User: The target is the anti-anti-sigma factor from Treponema.

Target sequence: MEQLTVTRKEGADYILFELSGAFNAYTAVNIQTKLYETIEKQNVVLDLANVVELDASALGVIMAAHNDAEEYHTKLYLMSLSNEADKAILSTGFKELFRIINSVTEVV

Starting minibinder: PPNLTPEERRRKEREAADALALYLDASGEFEGRFAVRSRRRREAAGGGWGEADERADRASRQEYDSLIEKLRARLLSLIARL

A model of the two together, with the target as the first chain:
Amino acid sequence: MEQLTVTRKEGADYILFELSGAFNAYTAVNIQTKLYETIEKQNVVLDLANVVELDASALGVIMAAHNDAEEYHTKLYLMSLSNEADKAILSTGFKELFRIINSVTEVV
Amino acid sequence: PPNLTPEERRRKEREAADALALYLDASGEFEGRFAVRSRRRREAAGGGWGEADERADRASRQEYDSLIEKLRARLLSLIARL
Repeated sequence: MEQLTVTRKEGADYILFELSGAFNAYTAVNIQTKLYETIEKQNVVLDLANVVELDASALGVIMAAHNDAEEYHTKLYLMSLSNEADKAILSTGFKELFRIINSVTEVV
Repeated sequence: PPNLTPEERRRKEREAADALALYLDASGEFEGRFAVRSRRRREAAGGGWGEADERADRASRQEYDSLIEKLRARLLSLIARL
């Protein structure tokens, strides 16, 4: 059984979602609504350090959230890419589009 | 290339399949998000939809069209190498 655990924490100028496990078509529901509702109003940091899989559905959600952020003038950050997350994001050819950070202290 | 091992060909086929899945999945997510944003803009305007609202819809659409076209181009490039 594949699972994605989502932990929400508040920062000064952002909401942090710590993701752990497989982020894919079967688990995207665990983060999708939270991400879309939050990014409309606040900056969001996705902590991907413990994400062991990112598939096309997950990448689509992340890319759509990035686009929503531009529309609503908030910012989406991707933090602490695991090897698997980095490979998946690099494979899109759009890694340079994303705000990739290693610590929440880099949130402006 | 005609000299691919069976293993190399399977890997390239998987790369193309993954690019197709991303193209389709991202297109679906963007259409859904665009529809939500456009509907909200129309509701906020009430009966006062005008040129500024059309520009905002168009700008919102242009950004995602550009990204989707890049995904499509990558997919076609990977298919051409099979």

Every structure and effect here is computed, with nothing measured in a lab. What does the binder edit Arg37Gln do?

Expert: Predicted binding is weaker. Arg37, on the binder's first helix, forms salt bridges with target Asp68 and Glu71, hydrogen-bonds to Asn67 and rests against Tyr72. With glutamine, the binder cannot be placed reliably. A shorter, neutral side chain probably cannot satisfy this acidic patch.

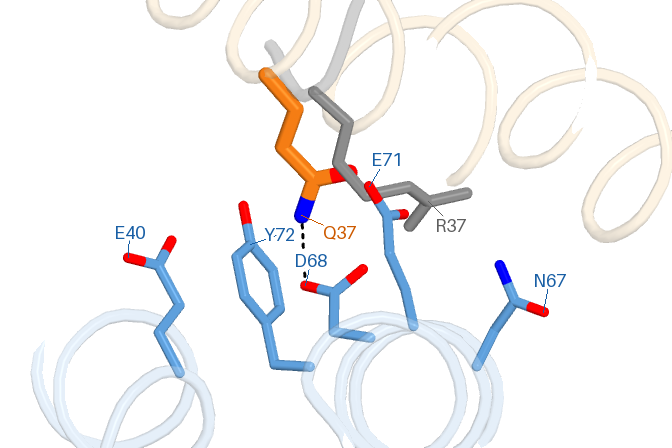
Arg37Gln is shown with the old side chain gray, the new one orange, and target Asn67, Asp68, Glu71 and Tyr72 blue. Only one of the repeated predictions is pictured each time, with dashes for its possible hydrogen bonds; the description keeps to bonds found in a majority of the models.

User: What about Arg33Ile, one turn earlier?

Expert: It is predicted to bind far worse than the start. Binder Arg33 lies against target Tyr36 and pairs with Glu40 and Asp68, while the variant has no dependable pose. Isoleucine offers those carboxylates no polar partner, which may be the problem.

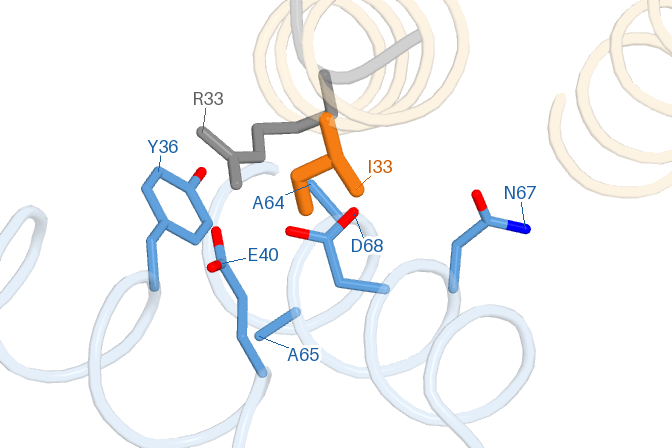
Arg33Ile is overlaid on the earlier pose beside target Tyr36, Glu40 and Asp68.

User: How does Asp25Ala fare?

Expert: Predicted affinity is much higher, and this becomes the current lead. Asp25, on the binder's first helix, touches target Ala56 and Ser57 and hydrogen-bonds to the Ser57 backbone. Alanine keeps only the Ala56 contact, and binder Arg33 loses its salt bridge to target Glu40. These losses do not explain the gain. Possibly, stripping water from a charged group here costs more than its hydrogen bond repays.

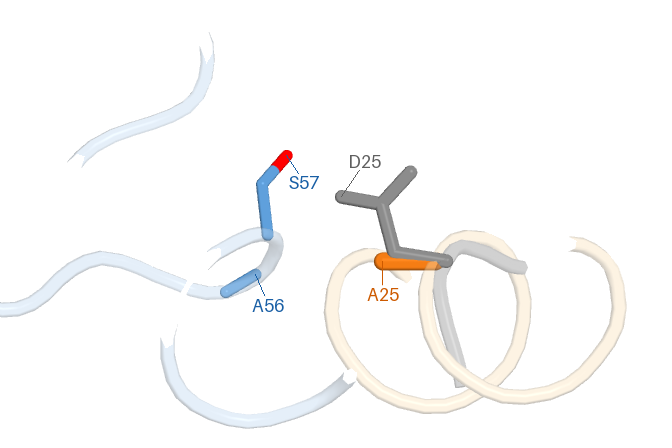
Asp25Ala appears with target Ala56 and Ser57.

User: With Ala25 carried forward, what comes of Leu22Met+Ala25Leu?

Expert: The modelled interface deteriorates sharply. In the current lead, binder Leu22 nestles against target Leu59, Met63 and Thr92, and binder Ala25 meets target Ala56. The variant gives no trustworthy arrangement to compare. Leucine may crowd position 25, or flexible methionine may fit less snugly at 22, but this trial cannot separate the two.

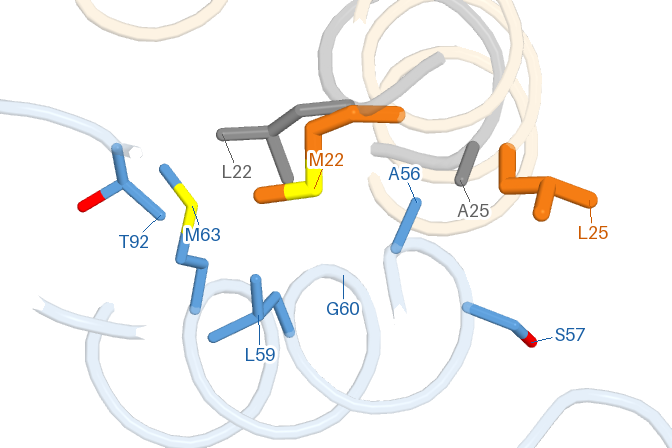
Leu22Met+Ala25Leu is drawn with target Ala56, Leu59, Met63 and Thr92.

User: And Leu22Glu alone?

Expert: That edit is predicted to be strongly deleterious. Leucine's fit against target Leu59, Met63 and Thr92 gives way to an uncertain placement of the binder. The likely cause is a carboxylate facing a largely hydrophobic patch, with no positive charge to compensate for its burial.

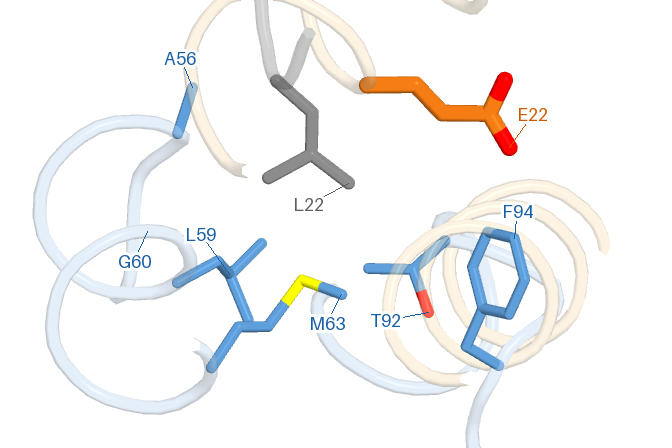
Leu22Glu is superimposed on the earlier pose near target Leu59, Met63 and Thr92.

User: What does Arg74His do on the second helix?

Expert: This variant is predicted to bind worse. Binder Arg74 hydrogen-bonds to the backbone of target Ser91 and Thr92 and stretches along Thr92, Gly93 and Phe94. Histidine retains only a contact with Thr92, probably for lack of reach. The salt bridge between binder Arg33 and target Glu40 returns, but does not make up the difference.

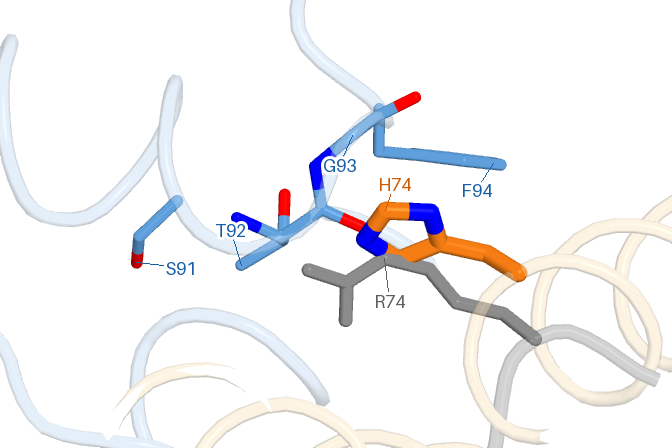
Arg74His is shown beside target Ser91, Thr92, Gly93 and Phe94.

User: What happens with Glu29His?

Expert: Predicted affinity is lower. Glu29, on the binder's first helix, hydrogen-bonds to target Gln32 and Tyr36 and sits against Tyr36, Gly60, Val61 and Ala64. Histidine still covers Gly60 and Val61 but makes neither bond, suggesting that the carboxylate suits those two donors. Binder Arg33 again regains target Glu40 without rescuing the result.

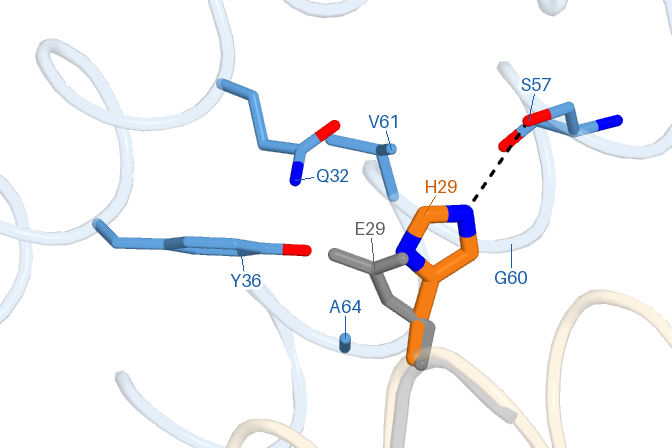
Glu29His appears among target Gln32, Tyr36, Gly60 and Val61.

User: How about Arg33His+Glu63Arg?

Expert: The modelled interface improves, so both edits join Ala25 in the current lead. Binder His33 stays against target Tyr36 and replaces arginine's salt bridge to Asp68 with a hydrogen bond. On the second helix, binder Glu63 sits near the like-charged target Glu71, whereas Arg63 forms a salt bridge with it. Binder Tyr64 also gains packing and a backbone hydrogen bond with target Ala64, while binder Arg37 loses its packing against target Glu71 and Tyr72. Turning repulsion into attraction is a plausible benefit, though neither edit can be credited separately.

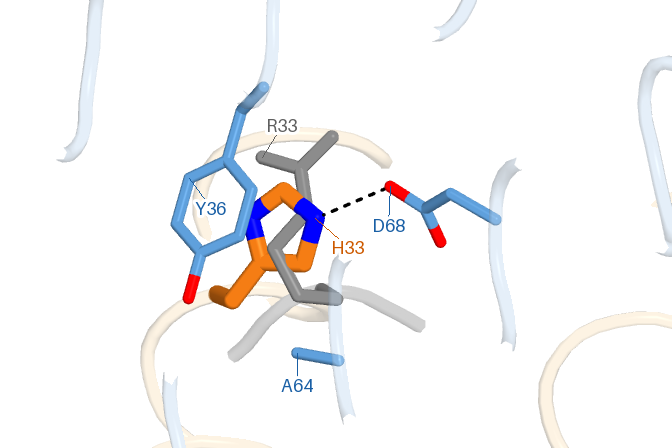
Arg33His is drawn with target Tyr36, Ala64 and Asp68.

User: From that design, what does Phe30Leu do?

Expert: It is predicted to be deleterious. Phe30, on the binder's first helix, spans target Met63 and Ala64, but leucine reaches only Ala64, so the larger ring seems to cover this nonpolar surface better. Elsewhere, binder Arg63 loses its salt bridge and binder Tyr64 leaves target Ala64, although binder Arg37 gains packing and a hydrogen bond with target Tyr72.

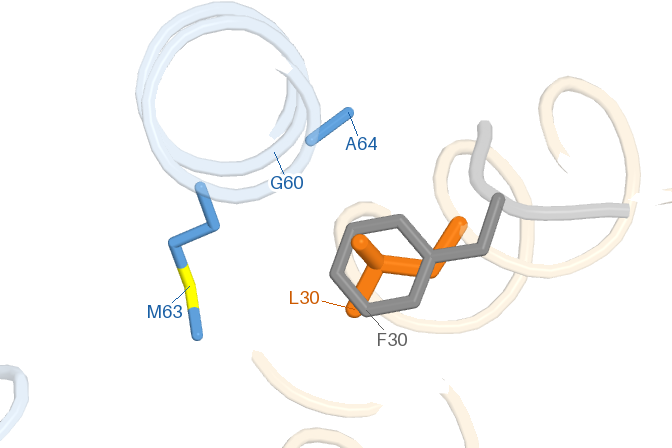
Phe30Leu is shown against target Gly60, Met63 and Ala64.

User: What is the effect of Arg40Met?

Expert: Predicted binding is far weaker. Arg40, on the binder's first helix, makes a salt bridge with the target's Glu40, and with methionine no convincing complex emerges. Methionine is long and flexible but uncharged, which suggests that the positive charge is what matters.

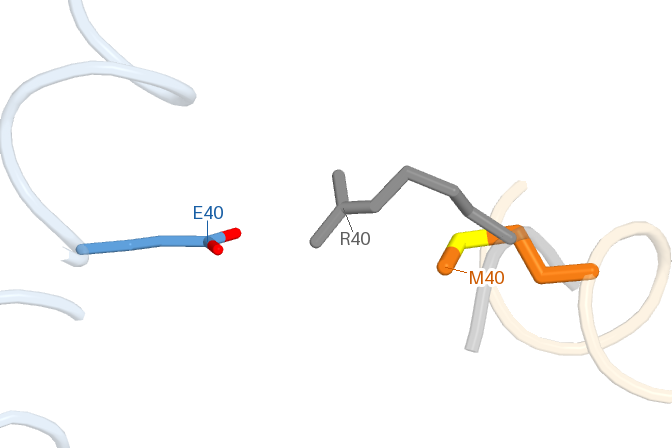
Arg40Met is laid onto the earlier pose next to target Glu40.

User: And Ala25Tyr+Arg63Tyr?

Expert: The pair is predicted to bind much worse. Binder Tyr25 adds target Ser57 to alanine's contact with Ala56. Binder Tyr63 touches target Asn67 and Glu71 but cannot keep arginine's salt bridge. Binder Tyr64 also loses its bond to the target Ala64 backbone, while binder Arg37 picks up target Tyr72. Bulk at 25, lost charge at 63, or both may outweigh the added contacts.

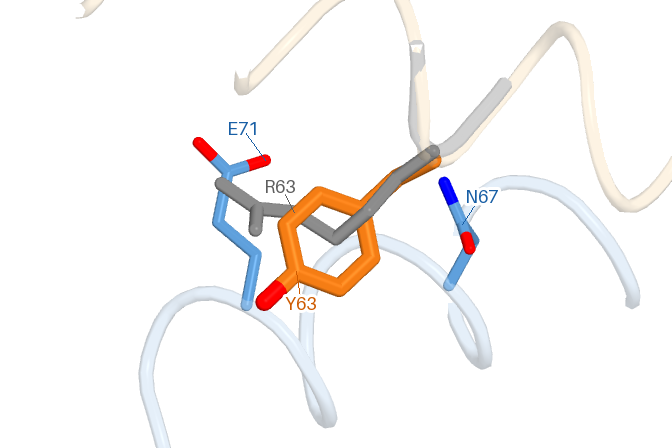
Arg63Tyr appears with target Asn67 and Glu71.

User: What about Gln62Glu?

Expert: The edit is predicted to be about neutral and is not kept. Neither side chain at this second-helix position makes lasting contact with the target, which probably explains why the new charge matters little. Binder Arg37 gains contact with target Tyr72, and binder Tyr64 loses its bond to the target backbone, with no clear net effect.

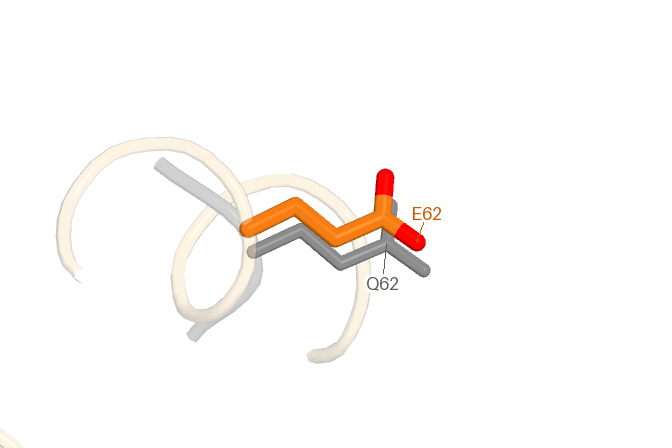
Gln62Glu is shown with no target residue near enough to draw.

User: How does Tyr64Lys+Leu67Phe turn out?

Expert: Predicted affinity is much lower. On the second helix, binder Tyr64 lies against target Ala64 and Asn67 and hydrogen-bonds to Asp68 and the Ala64 backbone, while binder Leu67 contacts target Met63 and Asn67. The variant's position is too uncertain to read new contacts. Removing one ring or squeezing in another could each disturb this fit.

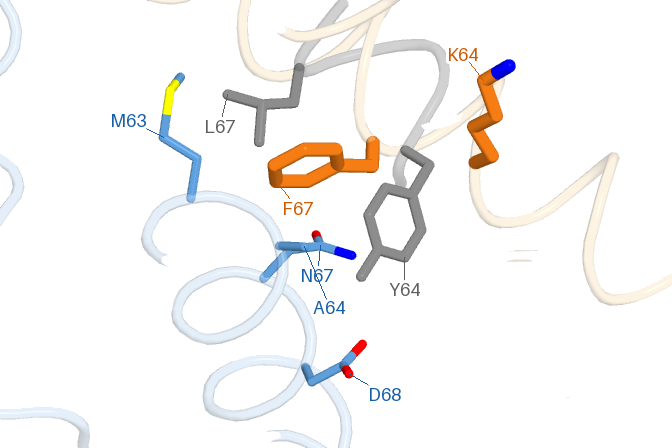
Tyr64Lys+Leu67Phe is drawn with target Met63, Ala64, Asn67 and Asp68.

User: What does Tyr64Asn do by itself?

Expert: The modelled interface deteriorates. Asparagine hydrogen-bonds to target Asn67 but gives up tyrosine's packing and its bonds to target Ala64 and Asp68. Binder Arg63 also comes against target Asn67 and loses its salt bridge to Glu71. Polarity alone seems insufficient here, since tyrosine supplies both a broad ring and a far-reaching hydroxyl.

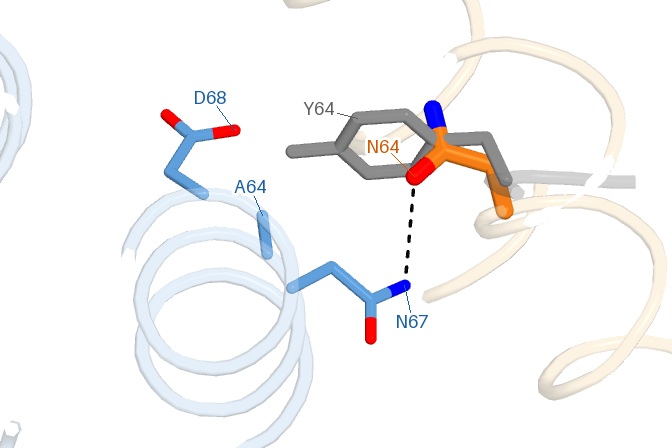
Tyr64Asn is shown near target Ala64, Asn67 and Asp68.

User: What comes of Tyr64Ile+Arg74Lys?

Expert: Together they are predicted to be highly deleterious. In place of tyrosine's packing and hydrogen bonds, binder Ile64 only grazes target Asn67. Binder Lys74 skims target Ser91, Thr92 and Gly93 without arginine's backbone bonds, despite keeping the charge. Among other shifts, binder Arg63 trades target Glu71 for Asn67. Other edits at each position are unfavorable alone, so both may contribute.

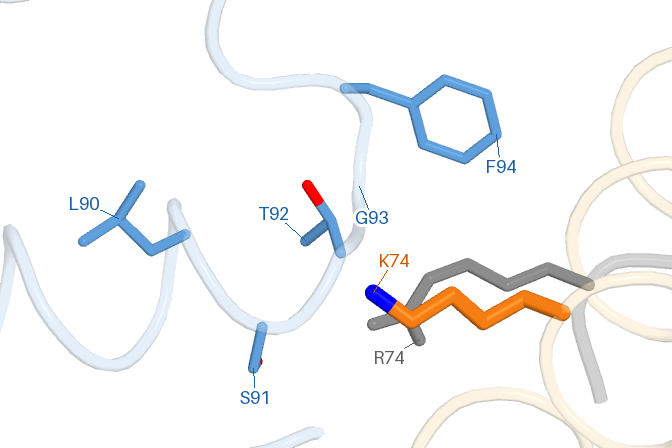
Arg74Lys appears alongside target Ser91, Thr92, Gly93 and Phe94.

User: How does Glu29Lys+Arg40Val fare?

Expert: Predicted binding is much weaker than for the current lead. Binder Lys29 loses glutamate's hydrogen bonds to target Gln32 and Tyr36 and merely brushes that surface. Binder Val40 has no stable contact to replace the salt bridge with target Glu40. Further away, binder Leu22 shifts from target Met63 to Ala56, and binder Arg74 leaves target Phe94. Two polar anchors disappear together, so the share due to each is unknown.

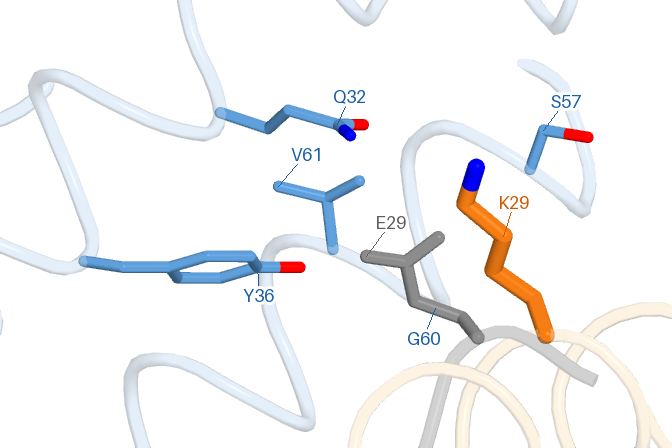
Glu29Lys is drawn among target Gln32, Tyr36, Ser57, Gly60 and Val61.

User: Which design is best overall, and what does this target want from a binder?

Expert: The best carries Asp25Ala+Arg33His+Glu63Arg and is predicted to bind far better than the start, with a confidently modelled interface.

Its sequence is: PPNLTPEERRRKEREAADALALYLAASGEFEGHFAVRSRRRREAAGGGWGEADERADRASRQRYDSLIEKLRARLLSLIARL

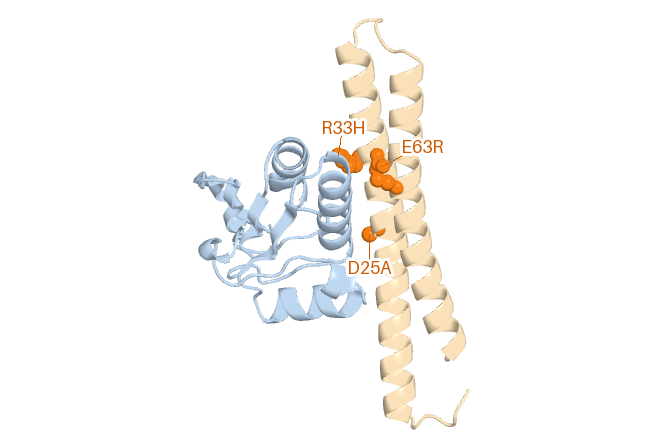
The whole complex shows the target in pale blue and the binder in pale orange, with the side chains from Asp25Ala+Arg33His+Glu63Arg as orange spheres.

The predictions favor two helices that cover the target's nonpolar surface with well-fitted side chains. Binder Leu22 meets target Leu59, Met63 and Thr92, binder Phe30 spans target Met63 and Ala64, and a small, uncharged residue at binder position 25 faces target Ala56. Binder Leu67, Lys70 and Leu71 extend the cover over target Met63 and Phe94, though none is tested alone.

Toward the target's acidic Glu40, Asp68 and Glu71, they favor positive charges and hydrogen-bonding groups: binder Arg37 and Arg40, plus His33 and Arg63, which are supported as a pair. Specific hydrogen bonds also appear to matter, with binder Glu29 meeting target Gln32 and Tyr36, binder Tyr64 reaching target Asp68 and the Ala64 backbone, and binder Arg74 holding the backbone of target Ser91 and Thr92.

On the binder, the predictions disfavor acidic residues at 22 and 25, a purely hydrophobic one at 33, loss of charge at 29, 37 or 40, and shorter side chains at 30, 64 or 74. Bulk at 25 also looks unfavorable, although that evidence comes only from paired edits.